Student: How does a nanobody hold a surface where a small hydrophobic patch lies among acidic side chains and exposed loop backbone? That is the problem at this site on RWD domain-containing protein 3.

The target sequence is: MAEEVRQELSALAAIFCGPNEWEMLSCSETDGAVFRIHTTAEGLVGEDVPLELAFHLPVGYPLCLPGISVTSEHLTRAQCVTAKEKLLGEARKLVSEPMVHELVLWIQQNLRLVLSQPETVSSHEKCTLPESATGDDGPWMTLLRLDHMRARTKYVKAVEKWASELRLTGRLMFMGKLILILLQGDRSNIKEYLILQKTSKVDVDSSGKKCKEKMISVLSETKVQTEHKRFLAFEVKEYSTLEELQKEFGAAGLGELFSECVLGLVK

The starting nanobody is: QLQLVESGGGLVQAGGSLRLSCTASGSTDAMGWFRQGPGKEREFVAYISFRRDRTYYADSVKGRFTISRDNAKNTLYLQMNSLKSEDTAVYYCAAPNPDNLKVLVWGKGTRVTVSS

Here is the predicted structure of the unmutated complex.
Amino acid sequence: MAEEVRQELSALAAIFCGPNEWEMLSCSETDGAVFRIHTTAEGLVGEDVPLELAFHLPVGYPLCLPGISVTSEHLTRAQCVTAKEKLLGEARKLVSEPMVHELVLWIQQNLRLVLSQPETVSSHEKCTLPESATGDDGPWMTLLRLDHMRARTKYVKAVEKWASELRLTGRLMFMGKLILILLQGDRSNIKEYLILQKTSKVDVDSSGKKCKEKMISVLSETKVQTEHKRFLAFEVKEYSTLEELQKEFGAAGLGELFSECVLGLVK
Amino acid sequence: QLQLVESGGGLVQAGGSLRLSCTASGSTDAMGWFRQGPGKEREFVAYISFRRDRTYYADSVKGRFTISRDNAKNTLYLQMNSLKSEDTAVYYCAAPNPDNLKVLVWGKGTRVTVSS
């Protein structure tokens, strides 16, 4: 790790010195540094908007971009994605320099640019997708988050059974309160799996009271690429630390997915 | 594709000096040196930001190593003085990847051996 990057981390810890403002999540010579900053930014009408920023500084930082995650209870998922994209845009201008404090200052002062942009899901999908009836695209991969799992033993069996019946492989992963399901296989079978998850009564306990509402989030949907590990089975894994979970994603060629979709979920 | 070629490695006695060179096939905003000792992880040594004309060093080499460049030739140098046995490693040149700023472009490395 460069001397200037160590100085940056020390400075950030000193700057964000209030309760829960700064947290080092991991630091290693092989994976770099992962940390979280709690801060506020100015909203559209001058209000304080709490933000949680997570950064991954890989070993080659600042010669390469950091990983960035933005979360807030006061932003939509689309606004968080826009904020991340805007921060990465600023980071591109700062390659070769320690940049995290400048990025934090930028979002604190410029959140209104994120909030005022129209949410544009530009649909370019209409040009190529209709011919996949033959399934020539290869398998798809979907990352899901579950909010809770009260009937754990019964629900784990159901999750495994559904994956087997739909010819899906992947992982059910536990780390503390975090529950993730990674699926690989036919896209249509993944969609059927989601329907089973959303309509299943397995997570209602013996009292007959249903879970509050379906607390399943789709964090990512993408085609499996050549660098991605092909899972041969659906397995249940439990992790004690963020570092163990990060190593699983890294070993599977999914380090970027971890940085983009998982890092901000850890409390 | 940006390519990096290192040279200047060799065998040297402790307390001696070597100069490493790295030539880039195209323009870049920064370049740096990393090293990997036997059975160790690759570690940072030094880098220079061409845009800001600033240099940065690992604590273990500060005061002993000097990074510099030839502005006209896209060439990076590492002057290594007061070499120690712990400086024995393969030295790699690196630069930002212009096609994907999330990763680096690496050279093939040049070996430095410091004998006591």
């Amino acid at each position: 790790m460069a001397e200037e990057v160590r100085q940056e981390l020390s400075a950030l810890a000193a700057i964000f010195c209030g309760p829960n403002e700064w947290e080092m999540l991991s630091c290693s010579e092989t994976d770099g540094a992962v940390f979280r900053i709690h801060t506020t930014a100015e909203g559209l009408v001058g209000e304080d908007v709490p933000l949680e920023l997570a950064f991954h500084l890989p070993v080659g930082y600042p010669l390469c971009l950091p990983g960035i995650s933005v979360t807030s209870e006061h932003l939509t998922r689309a606004q968080c994605v826009t904020a991340k994209e805007k921060l990465l845009g600023e980071a591109r201008k700062l390659v070769s320099e320690p940049m995290v404090h400048e990025l934090v200052l930028w979002i604190q002062q410029n959140l209104r640019l994120v909030l005022s942009q129209p949410e544009t899901v530009s649909s370019h999908e209409k040009c190529t997708l209709p011919e996949s009836a033959t399934g020539d695209d290869g398998p798809w991969m979907t990352l899901l988050r579950l909010d809770h799992m009260r009937a754990r033993t019964k629900y784990v069996k159901a999750v495994e059974k559904w994956a087997s019946e739909l010819r899906l492989t992947g992982r059910l992963m536990f780390m503390g309160k975090l529950i993730l399901i990674l699926l690989q296989g036919d896209r249509s079978n993944i969609k059927e799996y989601l329907i089973l998850q959303k309509t299943s009564k397995v997570d209602v306990d013996s009292s007959g009271k249903k879970c509050k509402e379906k607390m399943i989030s789709v964090l990512s949907e993408t085609k499996v690429q050549t660098e991605h590990k092909r899972f041969l089975a659906f397995e249940v894994k439990e992790y004690s630390t963020l570092e163990e979970l990060q190593k699983e994603f890294g070993a599977a060629g999914l380090g970027e997915l971890f940085s983009e979709c998982v890092l901000g979920l850890v409390k | 594709q940006l390519q990096l070629v290192e040279s200047g490695g060799g065998l040297v006695q402790a307390g001696g000096s070597l100069r490493l060179s790295c030539t880039a096939s195209g323009s870049t905003d920064a370049m740096g040196w990393f090293r990997q000792g036997p059975g160790k992880e690759r570690e940072f040594v030094a880098y220079i930001s061409f845009r800001r004309d600033r240099t940065y060093y690992a604590d273990s080499v500060k005061g002993r190593f000097t990074i510099s460049r030839d502005n006209a030739k896209n060439t990076l140098y590492l002057q290594m003085n007061s070499l120690k046995s712990e400086d024995t490693a393969v030295y790699y040149c690196a630069a930002p990847n212009p096609d994907n700023l999330k990763v680096l472009v690496w050279g093939k490395g040049t070996r430095v051996t410091v004998s006591s």

Tutor: It has to cover the greasy part while offering partners to the polar groups it takes out of water. Every structure and binding outcome here comes from prediction, with nothing measured. Residues are numbered sequentially along each chain, without an antibody scheme, and each round is compared with the incumbent, the best design so far.

Student: The binder's L101 rests against target L65 and R92, and its backbone hydrogen-bonds to that of L65. With L101→Q, would the complex be more or less stable?

Tutor: Far less stable, by prediction, and no reliable pose emerges. Glutamine could offer the same backbone bond, so the likely trouble is a polar amide where leucine supplies hydrophobic packing.

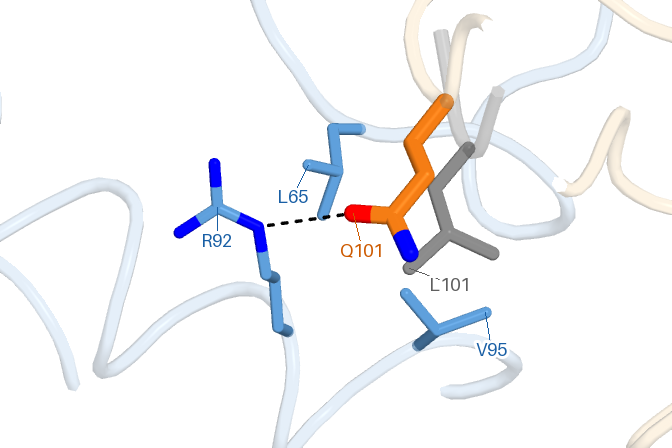
L101→Q beside target L65, R92 and V95, with the old side chain gray, the new one orange and target residues blue. In every panel, a dashed line is a polar contact in that particular model; only those that persist from model to model count as bonds in the text.

Student: Binder S49 hydrogen-bonds to target S96, while binder R52 lies against target E97 in a salt bridge. What does S49→T/R52→Y do to affinity?

Tutor: It sharply reduces predicted affinity, leaving the binder's placement uncertain. Tyrosine cannot form that salt bridge, and threonine's extra methyl may crowd its neighbours, but the blame cannot be divided between them.

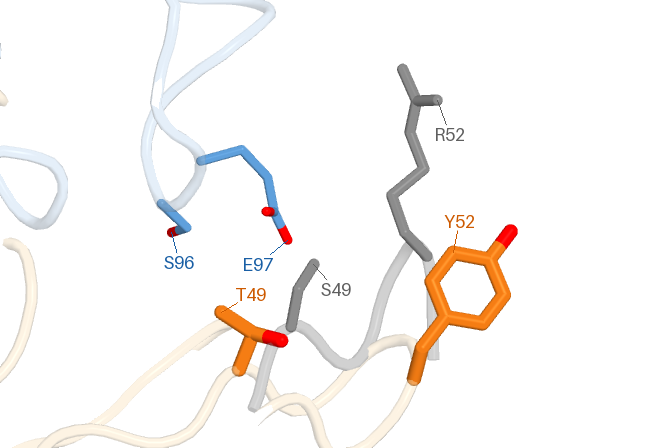
S49→T/R52→Y with target S96 and E97.

Student: Binder Y56 leans on target E4. How would you characterise the impact of Y56→R on the bound state?

Tutor: The modelled bound state is greatly destabilised. Arginine near a glutamate sounds attractive, yet no convincing arrangement results. Perhaps a long, flexible, charged chain cannot settle where the ring sits.

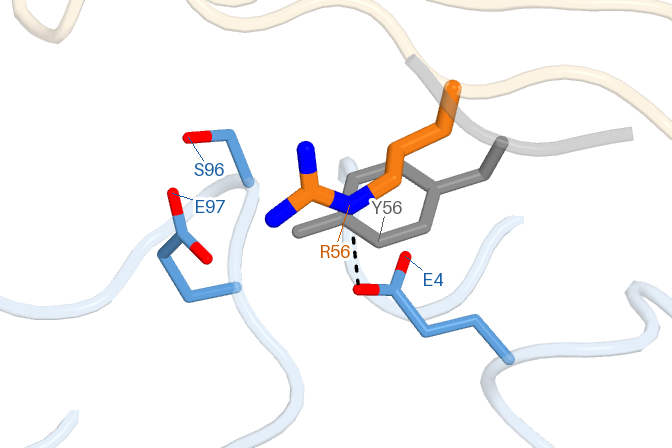
Y56→R with target E4, S96 and E97.

Student: Back to binder S49 and its hydrogen bond to target S96. Relative to the incumbent, would S49→F be expected to raise or lower binding?

Tutor: Lower it, most likely, and by a lot. There is no trustworthy pose to inspect, but phenylalanine removes the hydroxyl and probably needs more room than this spot offers.

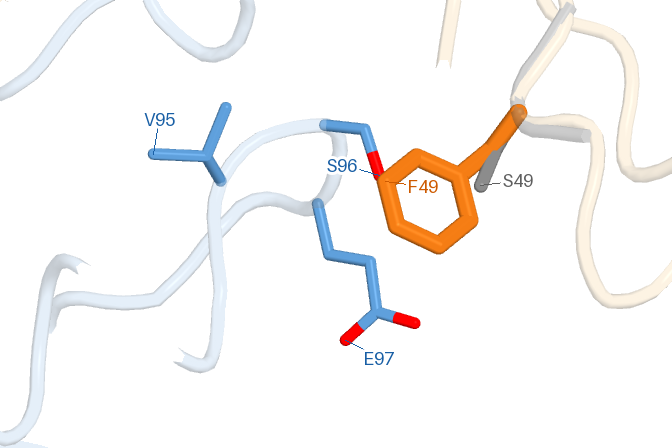
S49→F laid onto the earlier design's pose, with target V95, S96 and E97.

Student: Binder R52 pairs with target E97, and binder L101 touches target L65 and R92. Is R52→Y/L101→V likely to strengthen binding?

Tutor: No, it is predicted to weaken it severely, with no dependable docking. A charge pair is removed, and valine may be too short to pack as leucine does. Neither replacement appears alone, so either or both could be responsible.

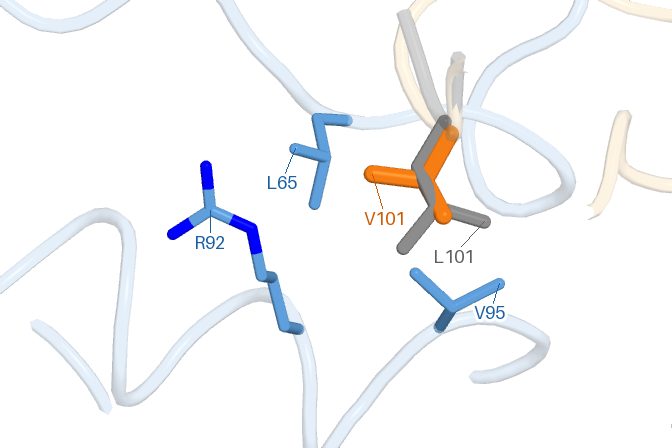
L101→V, from the variant laid onto the earlier design's pose, with target L65, R92 and V95.

Student: Binder V103 only grazes target C64. Briefly, V103→Y and binding?

Tutor: It improves predicted binding and is carried forward in the new incumbent. The tyrosine also just grazes C64, so the contacts do not explain the gain.

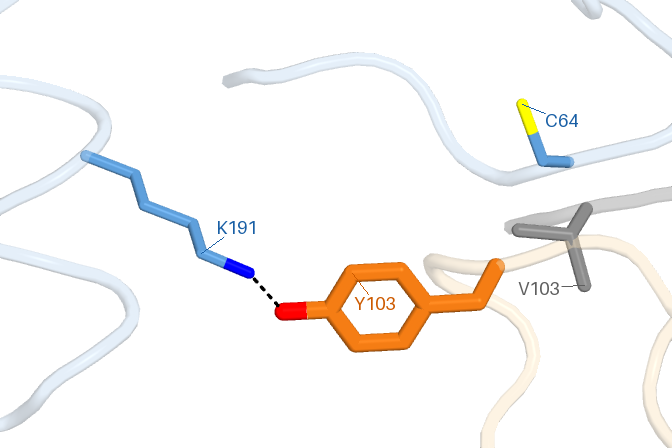
V103→Y with target C64 and K191.

Student: In this incumbent, binder S49 hydrogen-bonds to target S96 and E97. If S49→N went in, would the complex be more or less stable?

Tutor: Less stable, as modelled, so serine stays. Asparagine keeps those partners and presses against S96. Elsewhere, binder R52 gains a salt bridge to target E97, while binder Y56 loses its hydrogen bond to that residue. I infer that even a modestly larger side chain disturbs this polar network, which fits the threonine and phenylalanine variants too.

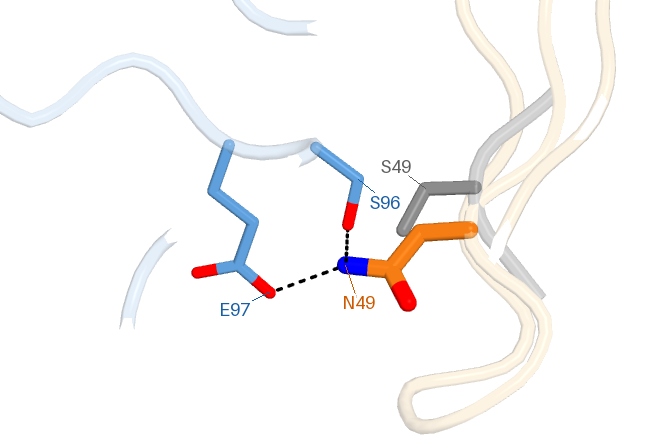
S49→N with target S96 and E97.

Student: Binder R51 hydrogen-bonds to the backbone of target K93 and V95, and also to S96. What does R51→F do to affinity?

Tutor: It reduces the computed affinity. Phenylalanine merely brushes S96, and the hydrogen bonds are gone. Arginine's value here probably lies in donating to exposed backbone carbonyls, which a phenyl ring cannot do.

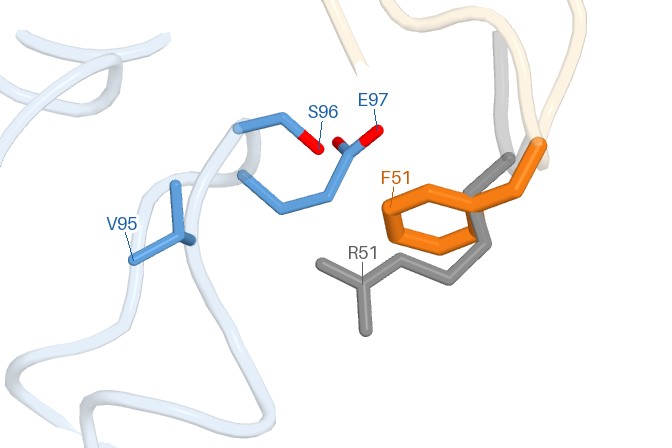
R51→F, with the old binder laid onto the new pose, beside target V95, S96 and E97.

Student: Binder Y47 covers target P62 and L63 and hydrogen-bonds to the S96 backbone, while R51 has the bonds just described. How does Y47→S/R51→M affect the bound state?

Tutor: The predicted bound state is destabilised. Serine retains only the contact with L63, and methionine finds no lasting partner, although binder R52 gains a salt bridge with target E97. Losing the ring and losing arginine's donors are both plausible costs, and this round cannot separate them.

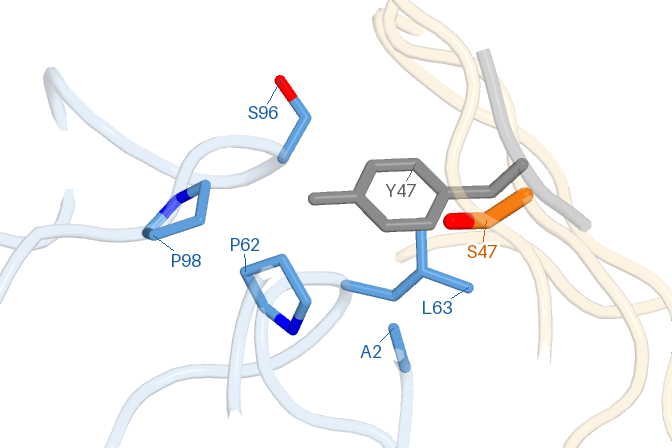
Y47→S with target A2, P62, L63, S96 and P98.

Student: Binder D29 makes only glancing contact with target S96. Against the incumbent, would D29→V be expected to raise or lower binding?

Tutor: Raise it, most likely, and it joins V103→Y in the incumbent. Valine lightly touches target V95 and S96, while binder F34 loses its packing against target L63. Those contacts hardly account for the gain. One possibility is that a neutral side chain is easier than a carboxylate to shield from water at the interface's edge.

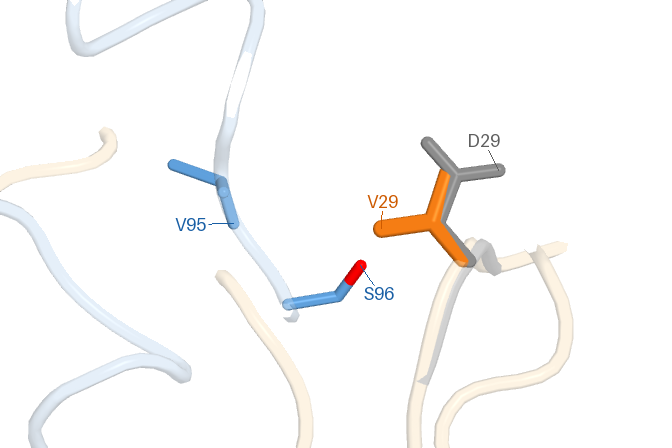
D29→V, with the old binder laid onto the new pose, beside target V95 and S96.

Student: Binder Y56 now sits against target E4 and hydrogen-bonds to E97. Is Y56→K likely to strengthen binding?

Tutor: No, the prediction is much weaker binding, without a well-defined pose. As with arginine, a positive charge near the glutamates apparently cannot substitute for a side chain that packs and places a hydrogen-bonding group suitably.

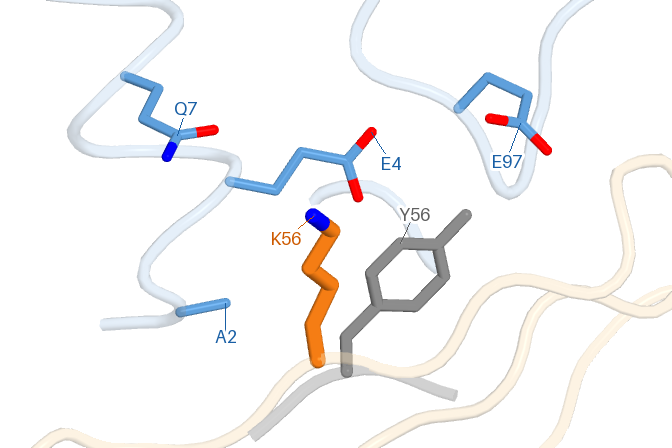
Y56→K with target A2, E4, Q7 and E97.

Student: Binder L104 nestles against target L63 and C64. In short, L104→F and binding?

Tutor: It badly impairs predicted binding, and the binder cannot be placed with confidence. Both residues are hydrophobic, so shape is the likely issue: a broad, rigid ring may not fit where branched leucine does.

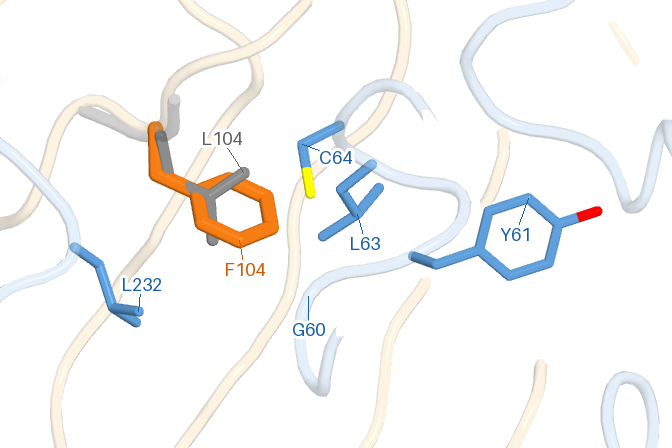
L104→F laid onto the earlier design's pose, with target G60, Y61, L63, C64 and L232.

Student: Binder Y47 lies over target P62 and L63, and binder K102 skims target C64 and L65. With Y47→K/K102→Y, would the complex be more or less stable?

Tutor: Far less stable in the prediction, and the pose moves. K47 contacts target E4 and L63, forming a salt bridge with E4 and a hydrogen bond to the S96 backbone. Y102 meets target L65, S188 and K191. Binder N100 and Y103 gain hydrogen bonds to target R187 and E221 respectively, but binder F44 loses its packing with target M1, as does binder K62 with target E3. The new contacts seem not to repay the disturbed fit, though neither replacement can be singled out.

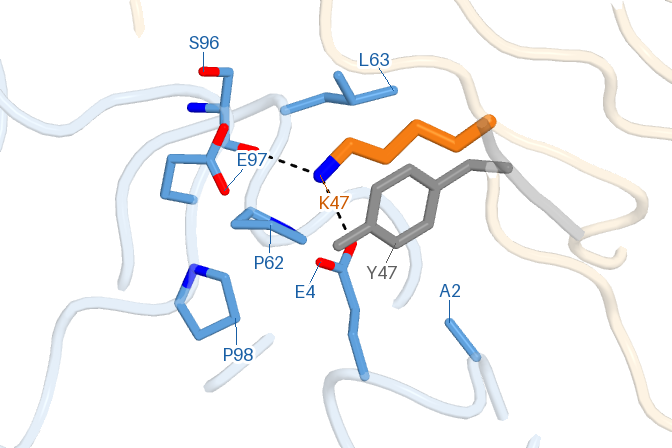
Y47→K with target A2, E4, P62, L63, S96, E97 and P98.

Student: Binder R54 has no persistent target contact, and Y56 still touches target E4 and hydrogen-bonds to E97. What does R54→N/Y56→N do to affinity?

Tutor: It raises predicted affinity, and both replacements are kept. Each asparagine hydrogen-bonds to target E4, and N56 also packs against it and bonds to its backbone. Binder Y47 gains a hydrogen bond to E4 and contact with target A2. Binder D59 no longer sits near the like charge of target E3, though binder K62 loses its packing there. Short, neutral amides plausibly fit around E4 better than long cations, but the credit belongs to the pair.

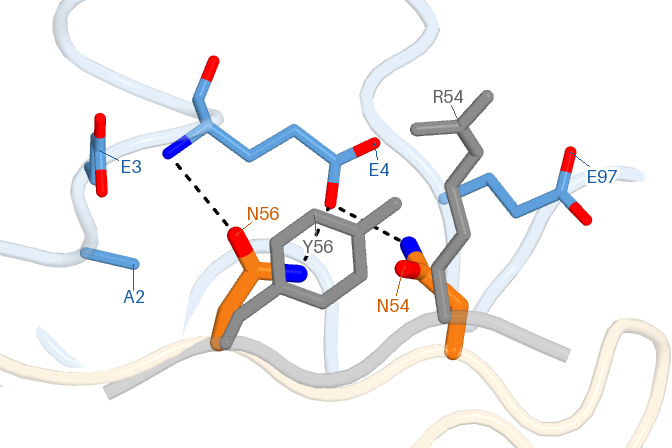
R54→N/Y56→N with target A2, E3, E4 and E97.

Student: Which design comes out best overall?

Tutor: The one carrying D29→V/R54→N/Y56→N/V103→Y. It is predicted to bind far better than the start, and its interface is modelled with confidence.

Its sequence is: QLQLVESGGGLVQAGGSLRLSCTASGSTVAMGWFRQGPGKEREFVAYISFRRDNTNYADSVKGRFTISRDNAKNTLYLQMNSLKSEDTAVYYCAAPNPDNLKYLVWGKGTRVTVSS

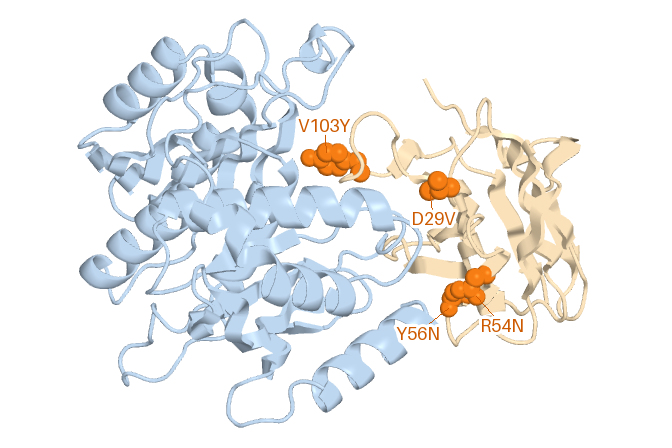
The whole final complex, with the target pale blue, the binder pale orange and side chains that differ from the start as orange spheres.

Student: So what does this target want from a binder?

Tutor: Over the target's hydrophobic stretch from P62 to L65, the predictions favor leucines at binder positions 101 and 104, and probably tyrosine at 47, which is only changed alongside other residues. Binder F34, F44 and P96 add packing, and D59 and K62 form salt bridges with target R6 and E3, although no round varies them.

Along target K93 to E97, they favor a small serine at binder 49 and an arginine at 51 that reaches the backbone. Keeping R52 looks prudent, on evidence from paired replacements only. Around target E4, they favor asparagines at binder 54 and 56 together. At the margins, valine at 29 and tyrosine at 103 help for reasons that remain unclear.

The predictions argue against extra bulk at 49, phenylalanine at 51 or 104, glutamine at 101, and lysine or arginine at 56, however inviting the nearby acids look.